The target is a type II toxin-antitoxin system RelE/ParE family toxin from Flavobacteriales.

Target sequence: MEYFIEISEEAKANIEEALNYYSVISTSLKDRFEAELSKSIDLLSKNPLQHQIRYRKIRIAFTSVFPYGIHYIVENEYVYIFNILHTKRFFK

Starting minibinder: MDRELQRRAFELQKNDPEAAREGVRALLASGFLEDPSPRLRRRAEELAREGDSASFLRIFRLVMLFGSEASRRKLRRAAEAFVEREERRRR

Predicted starting complex, target first:
């Protein structure tokens, strides 16, 4: 079944921040982050319900390789991604 | 908005390979490629090789994820125009 994805303005800002961070380190890391994030979102378009609900209908899909969580909800055939956040915030 | 546009495009394309190829062609002709890095252009062209409904959705999402705001607007307008044109053709 195909799910149709919408990305919030805040999630787009999260992506831009991550891309800026990795581009300062190397274009190779930026490129790899783009590829891994794109792959993770393609997987959500196929099976968004495989991730457990965490809080208030919110689900989190973690990217491989990079420490990011995709925060989203599912309503019918729609997936709404409202944030893409660095998981290492827990190291404070 | 973006999700509903994707759904309408998918329904038009999933069982109509010619419409799917026309849709992908419309996205590539939108002008979004004039602004992006060579990498974004290369990724979009790779995704376009199949020319199917999945390619349309992947290119659309690629630009929404990583494109400039100008590129997003150009792509969205092209997708809207394609969908409206195809829906009219089928009445």
């Amino acid at each position: 079944m195909e799910y149709f994805i919408e990305i919030s303005e805040e999630a787009k800002a999260n992506i831009e921040e991550a891309l800026n961070y990795y581009s300062v380190i190397s274009t190779s890391l930026k490129d790899r982050f783009e590829a891994e994030l794109s792959k993770s979102i393609d997987l959500l378009s196929k099976n968004p319900l495989q991730h457990q609900i965490r809080y208030r209908k919110i689900r989190i899909a973690f990217t491989s390789v990079f420490p990011y969580g995709i925060h989203y909800i599912v309503e019918n055939e729609y997936v709404y991604i409202f944030n893409i956040l660095h998981t290492k915030r827990f190291f404070k | 908005m973006d999700r509903e546009l994707q759904r309408r495009a998918f329904e038009l394309q999933k069982n109509d390979p010619e419409a799917a190829r026309e849709g992908v062609r419309a996205l590539l002709a939108s002008g979004f490629l004039e602004d992006p890095s060579p990498r974004l252009r290369r990724r979009a062209e790779e995704l376009a090789r199949e020319g199917d409904s999945a390619s349309f959705l992947r290119i659309f999402r690629l630009v929404m994820l990583f494109g400039s705001e100008a590129s997003r607007r150009k792509l969205r307008r092209a997708a809207e125009a394609f969908v409206e044109r195809e829906e009219r053709r089928r009445r």

Nothing here is measured in a lab: every structure and outcome is a computed prediction.

## Mutant 1

Q: What do binder mutations Arg58→Met, Leu65→Val and Arg76→Glu do together?

A: They bring a large predicted loss. In helix 4, Arg58 had paired with target Asp42, and Leu65 with target Ile7 and Ile41; Arg76 lay near target Lys12. The mutant cannot be placed reliably, so blame is unassigned.

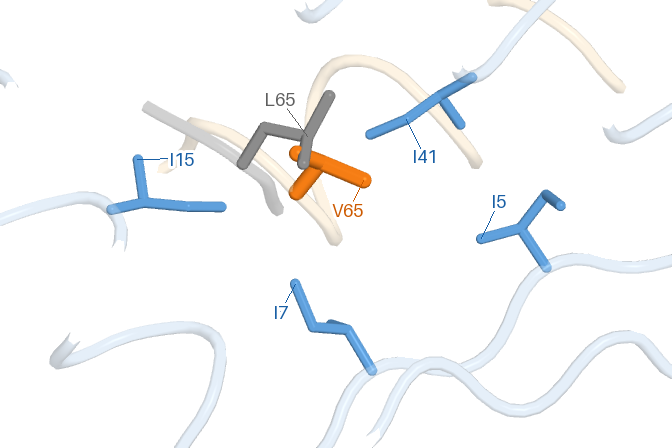
Leu65→Val beside target Ile7 and Ile41, with the old side chain gray, the new orange and target residues blue. In every panel, a dashed line is a polar contact in that particular model; the description keeps to bonds found in a majority of the models.

## Mutant 2

Q: How about Arg39→His with Arg58→Tyr?

A: The pair comes out far behind in the prediction, without a dependable pose. Both arginines' salt bridges are forfeited: Arg39's to target Asp31 and Glu34, and Arg58's to target Asp42.

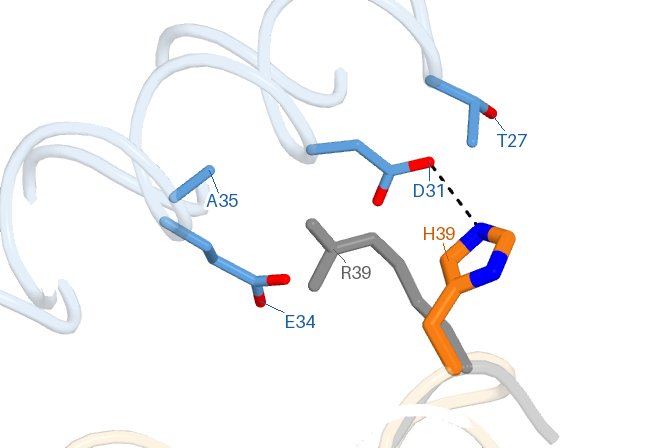
Arg39→His near target Asp31 and Glu34.

## Mutant 3

Q: What if only Arg39→Ser is made, in helix 3?

A: Predicted affinity increases, and this becomes the baseline. Serine gives up the salt bridges but still hydrogen-bonds to target Asp31. Meanwhile binder Arg43 reaches target Ser38 and Asp42, which may more than compensate.

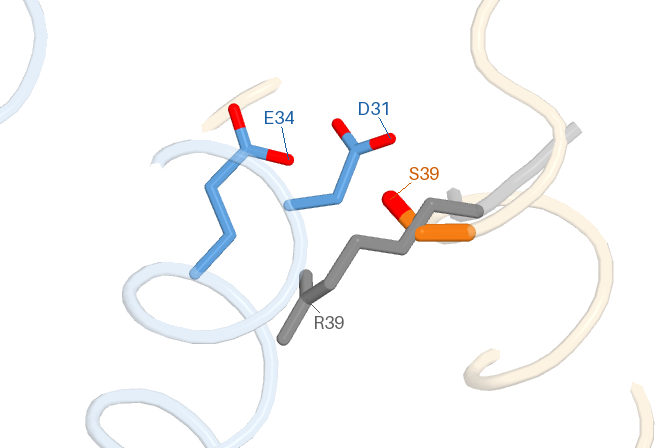
Arg39→Ser by target Asp31 and Glu34, with the old binder overlaid on the new pose.

## Mutant 4

Q: What follows from Ser39→Met plus Arg61→Leu?

A: A predicted gain, so both are carried forward. Met39 trades a hydrogen bond for packing against target Asp31 and Ala35. Leu61, in helix 4, keeps target Ile5 but loses Ile41 and the Asp42 salt bridge. This mutant alone cannot apportion the credit.

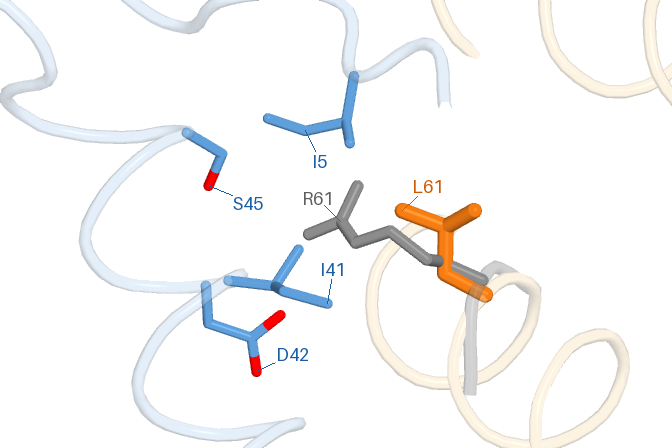
Arg61→Leu near target Ile5, Ile41 and Asp42.

## Mutant 5

Q: And Met39→Ser, leaving Leu61 in place?

A: This is expected to be a much weaker binder. Serine hydrogen-bonds to target Glu34 but no longer covers Ala35. Methionine's nonpolar reach therefore seems to matter, at least alongside Leu61.

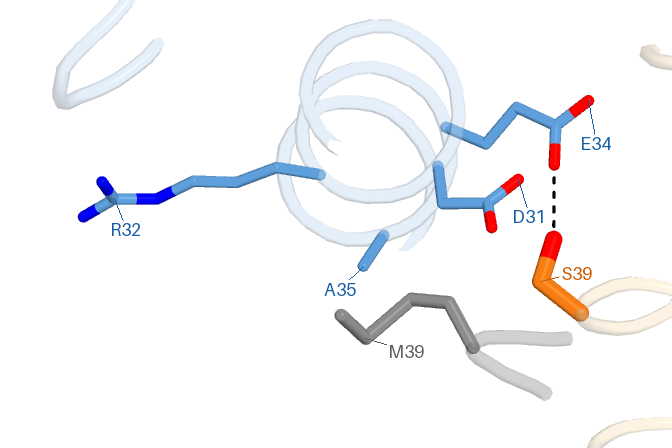
Met39→Ser near target Asp31, Glu34 and Ala35.

## Mutant 6

Q: How does Ser37→Asp fare, in the loop before helix 3?

A: It is computed to be strongly unfavorable, and no trustworthy pose emerges. Ser37 only grazed target Asp31 and Glu34; in this background, an added negative charge may be repelled by them.

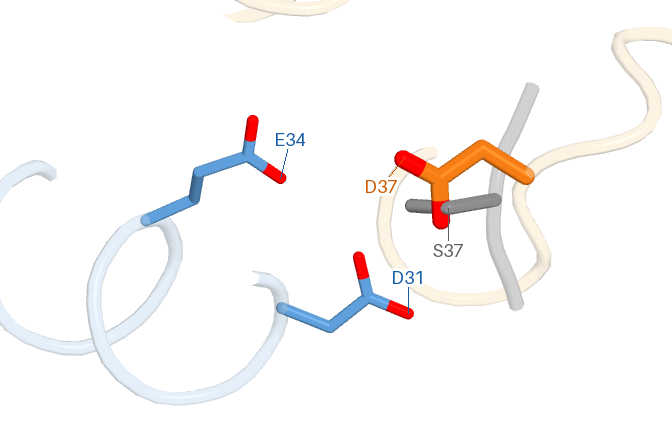
Ser37→Asp near target Asp31 and Glu34, with the mutant overlaid on the earlier pose.

## Mutant 7

Q: Suppose Ser37→Asp and Met39→Ser come together?

A: Predicted affinity decreases sharply. The binder shifts, and Asp37 forms a salt bridge with target Lys30 while remaining near Asp31 and Glu34. Ser39 hydrogen-bonds to target Glu34, but methionine's packing is gone.

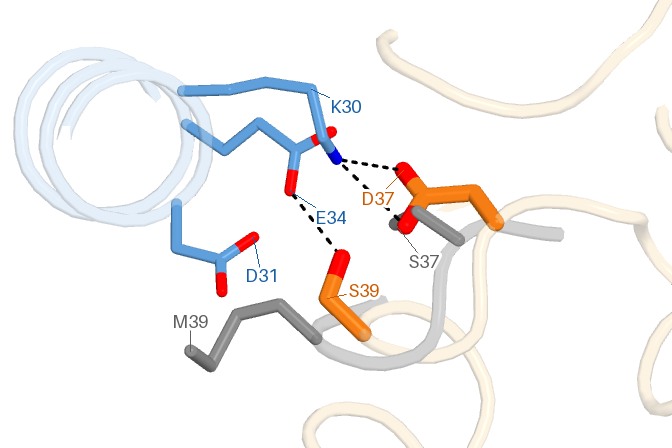
Ser37→Asp and Met39→Ser by target Lys30, Asp31 and Glu34, with the old binder overlaid on the new pose.

## Mutant 8

Q: What about Arg3→Ala, Ser37→Asp and Leu61→Arg?

A: The trio comes out ahead in the prediction and becomes the baseline. In a shifted pose, Ala3 in helix 1 gives up a salt bridge to target Glu6, but hydrogen-bonds to it through the backbone and nestles against Phe4 and Tyr78. Arg61 regains target Asp42. Asp37 pairs with target Lys30, now with only Glu34 as a like-charged neighbor. No single mutation can claim the gain.

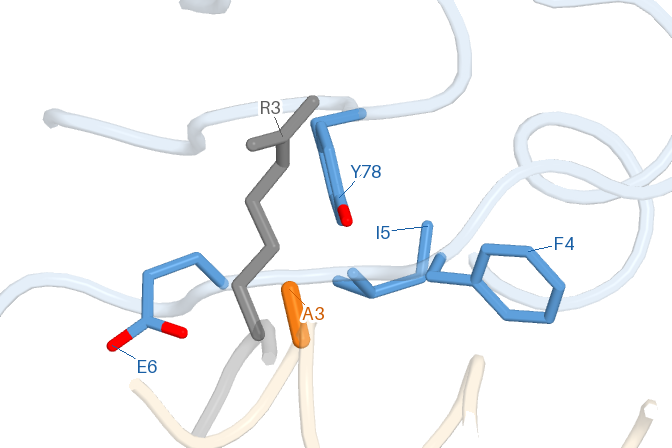
Arg3→Ala against target Phe4, Glu6 and Tyr78, with the old binder overlaid on the new pose.

## Mutant 9

Q: Where do Gln6→Gly and Arg72→Lys lead?

A: To a large predicted loss. Gln6 had rested on target Phe4 and hydrogen-bonded to the Ile5 backbone; glycine does neither and may loosen helix 1. Lys72, in helix 5, also loses arginine's contact with target Lys12, so either could contribute.

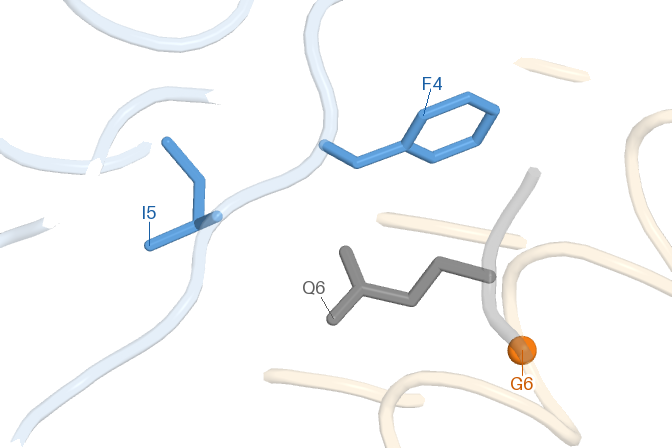
Gln6→Gly beside target Phe4 and Ile5.

## Mutant 10

Q: What does Leu65→Trp do in helix 4?

A: The mutant falls far behind in the prediction. Tryptophan keeps leucine's target partners, Ile7, Ile15 and Ile41, and adds Leu37, Ile81 and Ile84. Yet binder Arg61 loses its salt bridge to target Asp42, suggesting that the bulky ring disturbs the surrounding fit.

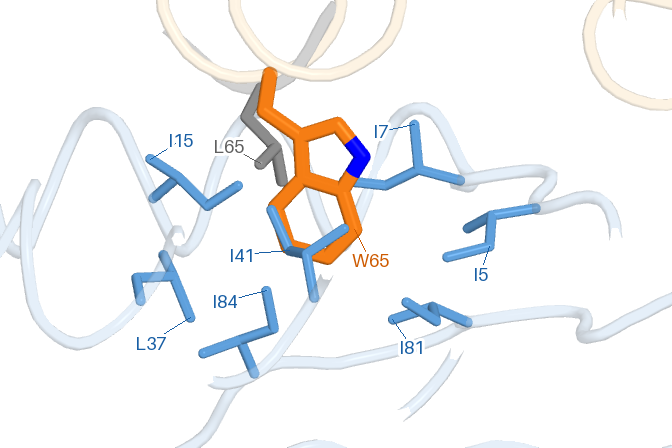
Leu65→Trp among target Ile7, Ile15, Leu37, Ile41, Ile81 and Ile84.

## Mutant 11

Q: How do Phe10→Thr, Asp37→Gln and Arg58→Leu combine?

A: Into a much weaker expected binder, with no reliable placement. The mutations remove a ring that lay on target Glu2 and Phe4, along with the charges that paired with target Lys30 and Asp42. Their effects cannot be separated.

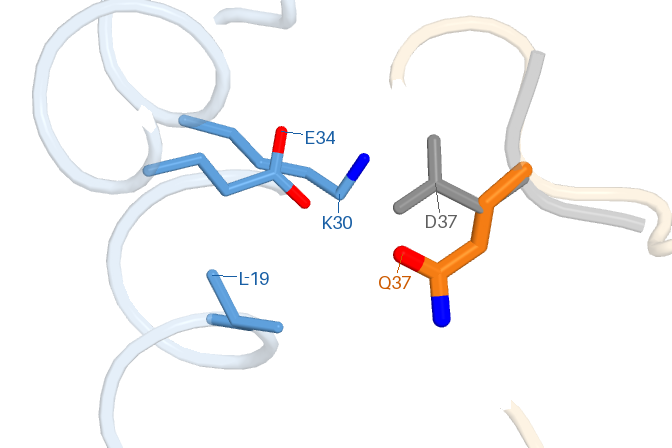
Asp37→Gln near target Lys30 and Glu34, with the mutant overlaid on the earlier pose.

## Mutant 12

Q: What happens with Arg7→Met and Leu57→Asp?

A: Predicted affinity decreases. Met7, in helix 1, still touches target Phe4 but loses Glu77 and the hydrogen bond to Tyr78. Asp57, in helix 4, replaces packing on target Glu2 with a nearby like charge. Both plausibly cost something.

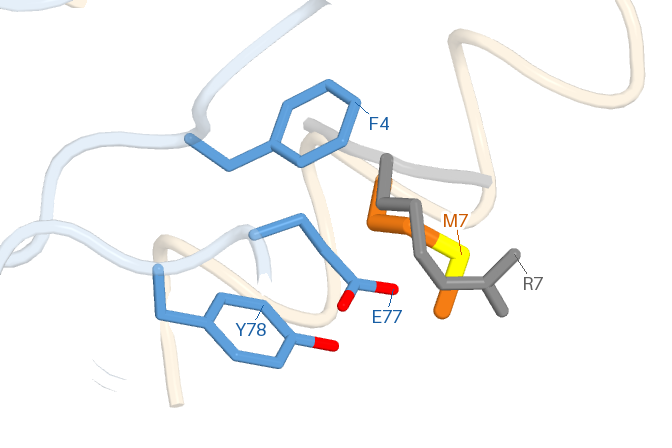
Arg7→Met near target Phe4, Glu77 and Tyr78.

## Mutant 13

Q: And Ala3→Lys with Arg7→Leu?

A: They are computed to be unfavorable. Lys3 gains a salt bridge to target Glu6 but loses the backbone hydrogen bond and the contact with Phe4. Leu7, like Met7, retains only target Phe4, hinting that arginine's polar tip is useful.

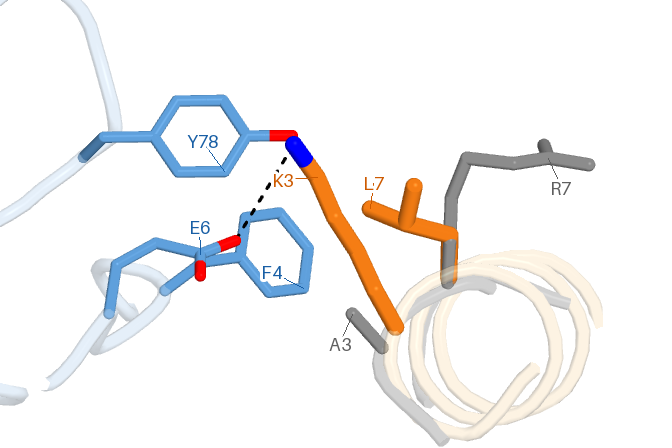
Ala3→Lys and Arg7→Leu by target Phe4, Glu6 and Tyr78, with the old binder overlaid on the new pose.

## Mutant 14

Q: What comes of Ala3→Ile, Phe10→Tyr and Phe66→Met?

A: The predicted loss is large. Ile3 keeps alanine's packing but not its backbone hydrogen bond to target Glu6. Tyr10 preserves phenylalanine's contacts, while Met66, in helix 4, lets go of target Ile15. These modest changes do not fully explain the drop.

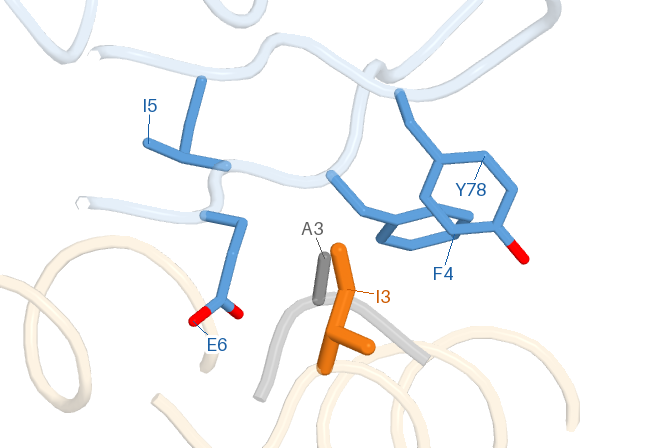
Ala3→Ile against target Phe4, Glu6 and Tyr78.

## Mutant 15

Q: What does Arg58→Asn do by itself?

A: It comes out behind in the prediction. Asparagine touches target Asp42 but cannot form a salt bridge, and the binder shifts. This single mutation suggests that the long, positive side chain helps hold the pose.

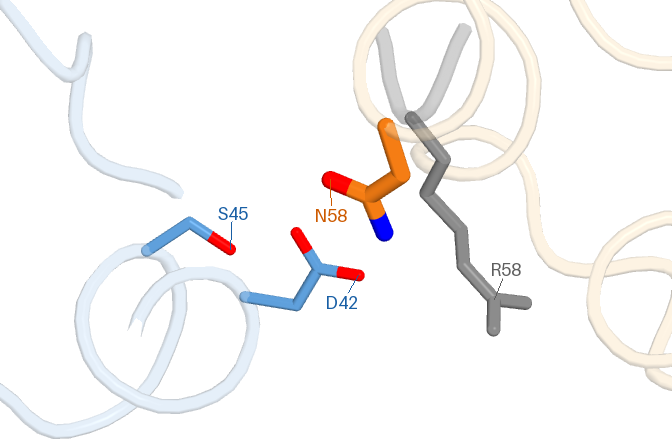
Arg58→Asn near target Asp42 and Ser45.

## Mutant 16

Q: How about Met1→Phe, Arg43→Lys and Phe66→Trp?

A: Expect a much weaker binder. Terminal Met1 had lain against target Glu6, Tyr78 and Tyr80, whereas Phe1 only brushes Glu6. Lys43 loses a marginal contact with target Ala35. Trp66 adds target Leu19 and a hydrogen bond to Ser38, apparently without compensating.

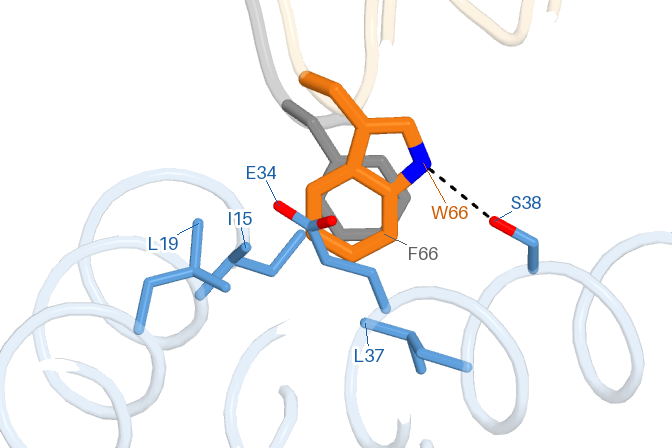
Phe66→Trp among target Ile15, Leu19, Glu34, Leu37 and Ser38.

## Mutant 17

Q: What results from Gln6→Asn, Phe10→Tyr and Phe66→Met?

A: Predicted affinity falls steeply. The old residues held target Glu2, Phe4 and Ile5 on one side, and Ile15, Glu34 and Leu37 on the other. None of the replacements keeps a consistent contact, perhaps because both anchors weaken together.

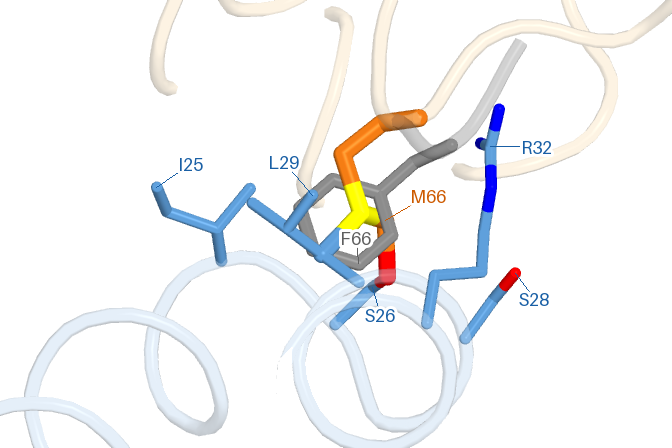
Phe66→Met with target Ile25, Ser26, Ser28, Leu29 and Arg32, the old binder overlaid on the new pose.

## What the target wants

Mutant 8 is the best design, far ahead of the start in the prediction. Its net mutations are Arg3→Ala, Ser37→Asp and Arg39→Met.

Final sequence: MDAELQRRAFELQKNDPEAAREGVRALLASGFLEDPDPMLRRRAEELAREGDSASFLRIFRLVMLFGSEASRRKLRRAAEAFVEREERRRR

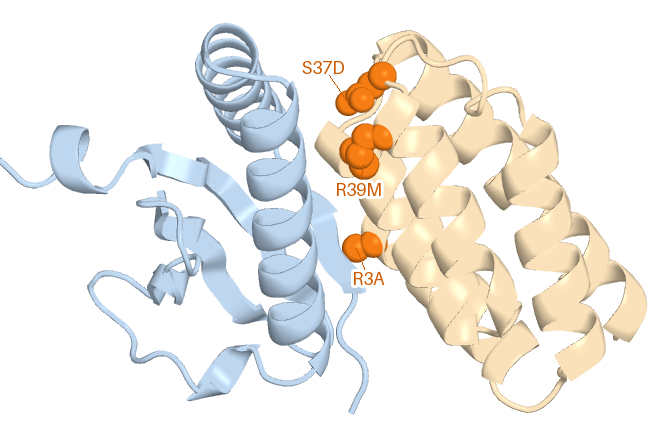
The final complex, with the target pale blue, the binder pale orange and side chains that differ from the start as orange spheres.

The predictions favor a binder whose helix 1 lies closely against the target strands bearing Phe4, Glu6 and Tyr78. There they favor Met1, a small residue at 3, hydrogen-bonding Gln6 and Arg7, and Phe10, although these were only changed in combinations.

In helix 4, they favor leucine at 65 and phenylalanine at 66 against the nonpolar patch of target Ile7, Ile15, Leu37 and Ile41. Arginines at 58 and 61 meet target Asp42, with the clearer evidence for 58. Near target Asp31 and Glu34, methionine is preferred to serine at 39, at least alongside Leu61. Asp37 pairs with target Lys30 but is part of a predicted gain only together with Ala3 and Arg61.

The predictions discourage tryptophan at 65, removing the charge at 58 and, less certainly, shortening Gln6 or making position 7 nonpolar. An extra contact or salt bridge does not by itself ensure a predicted gain.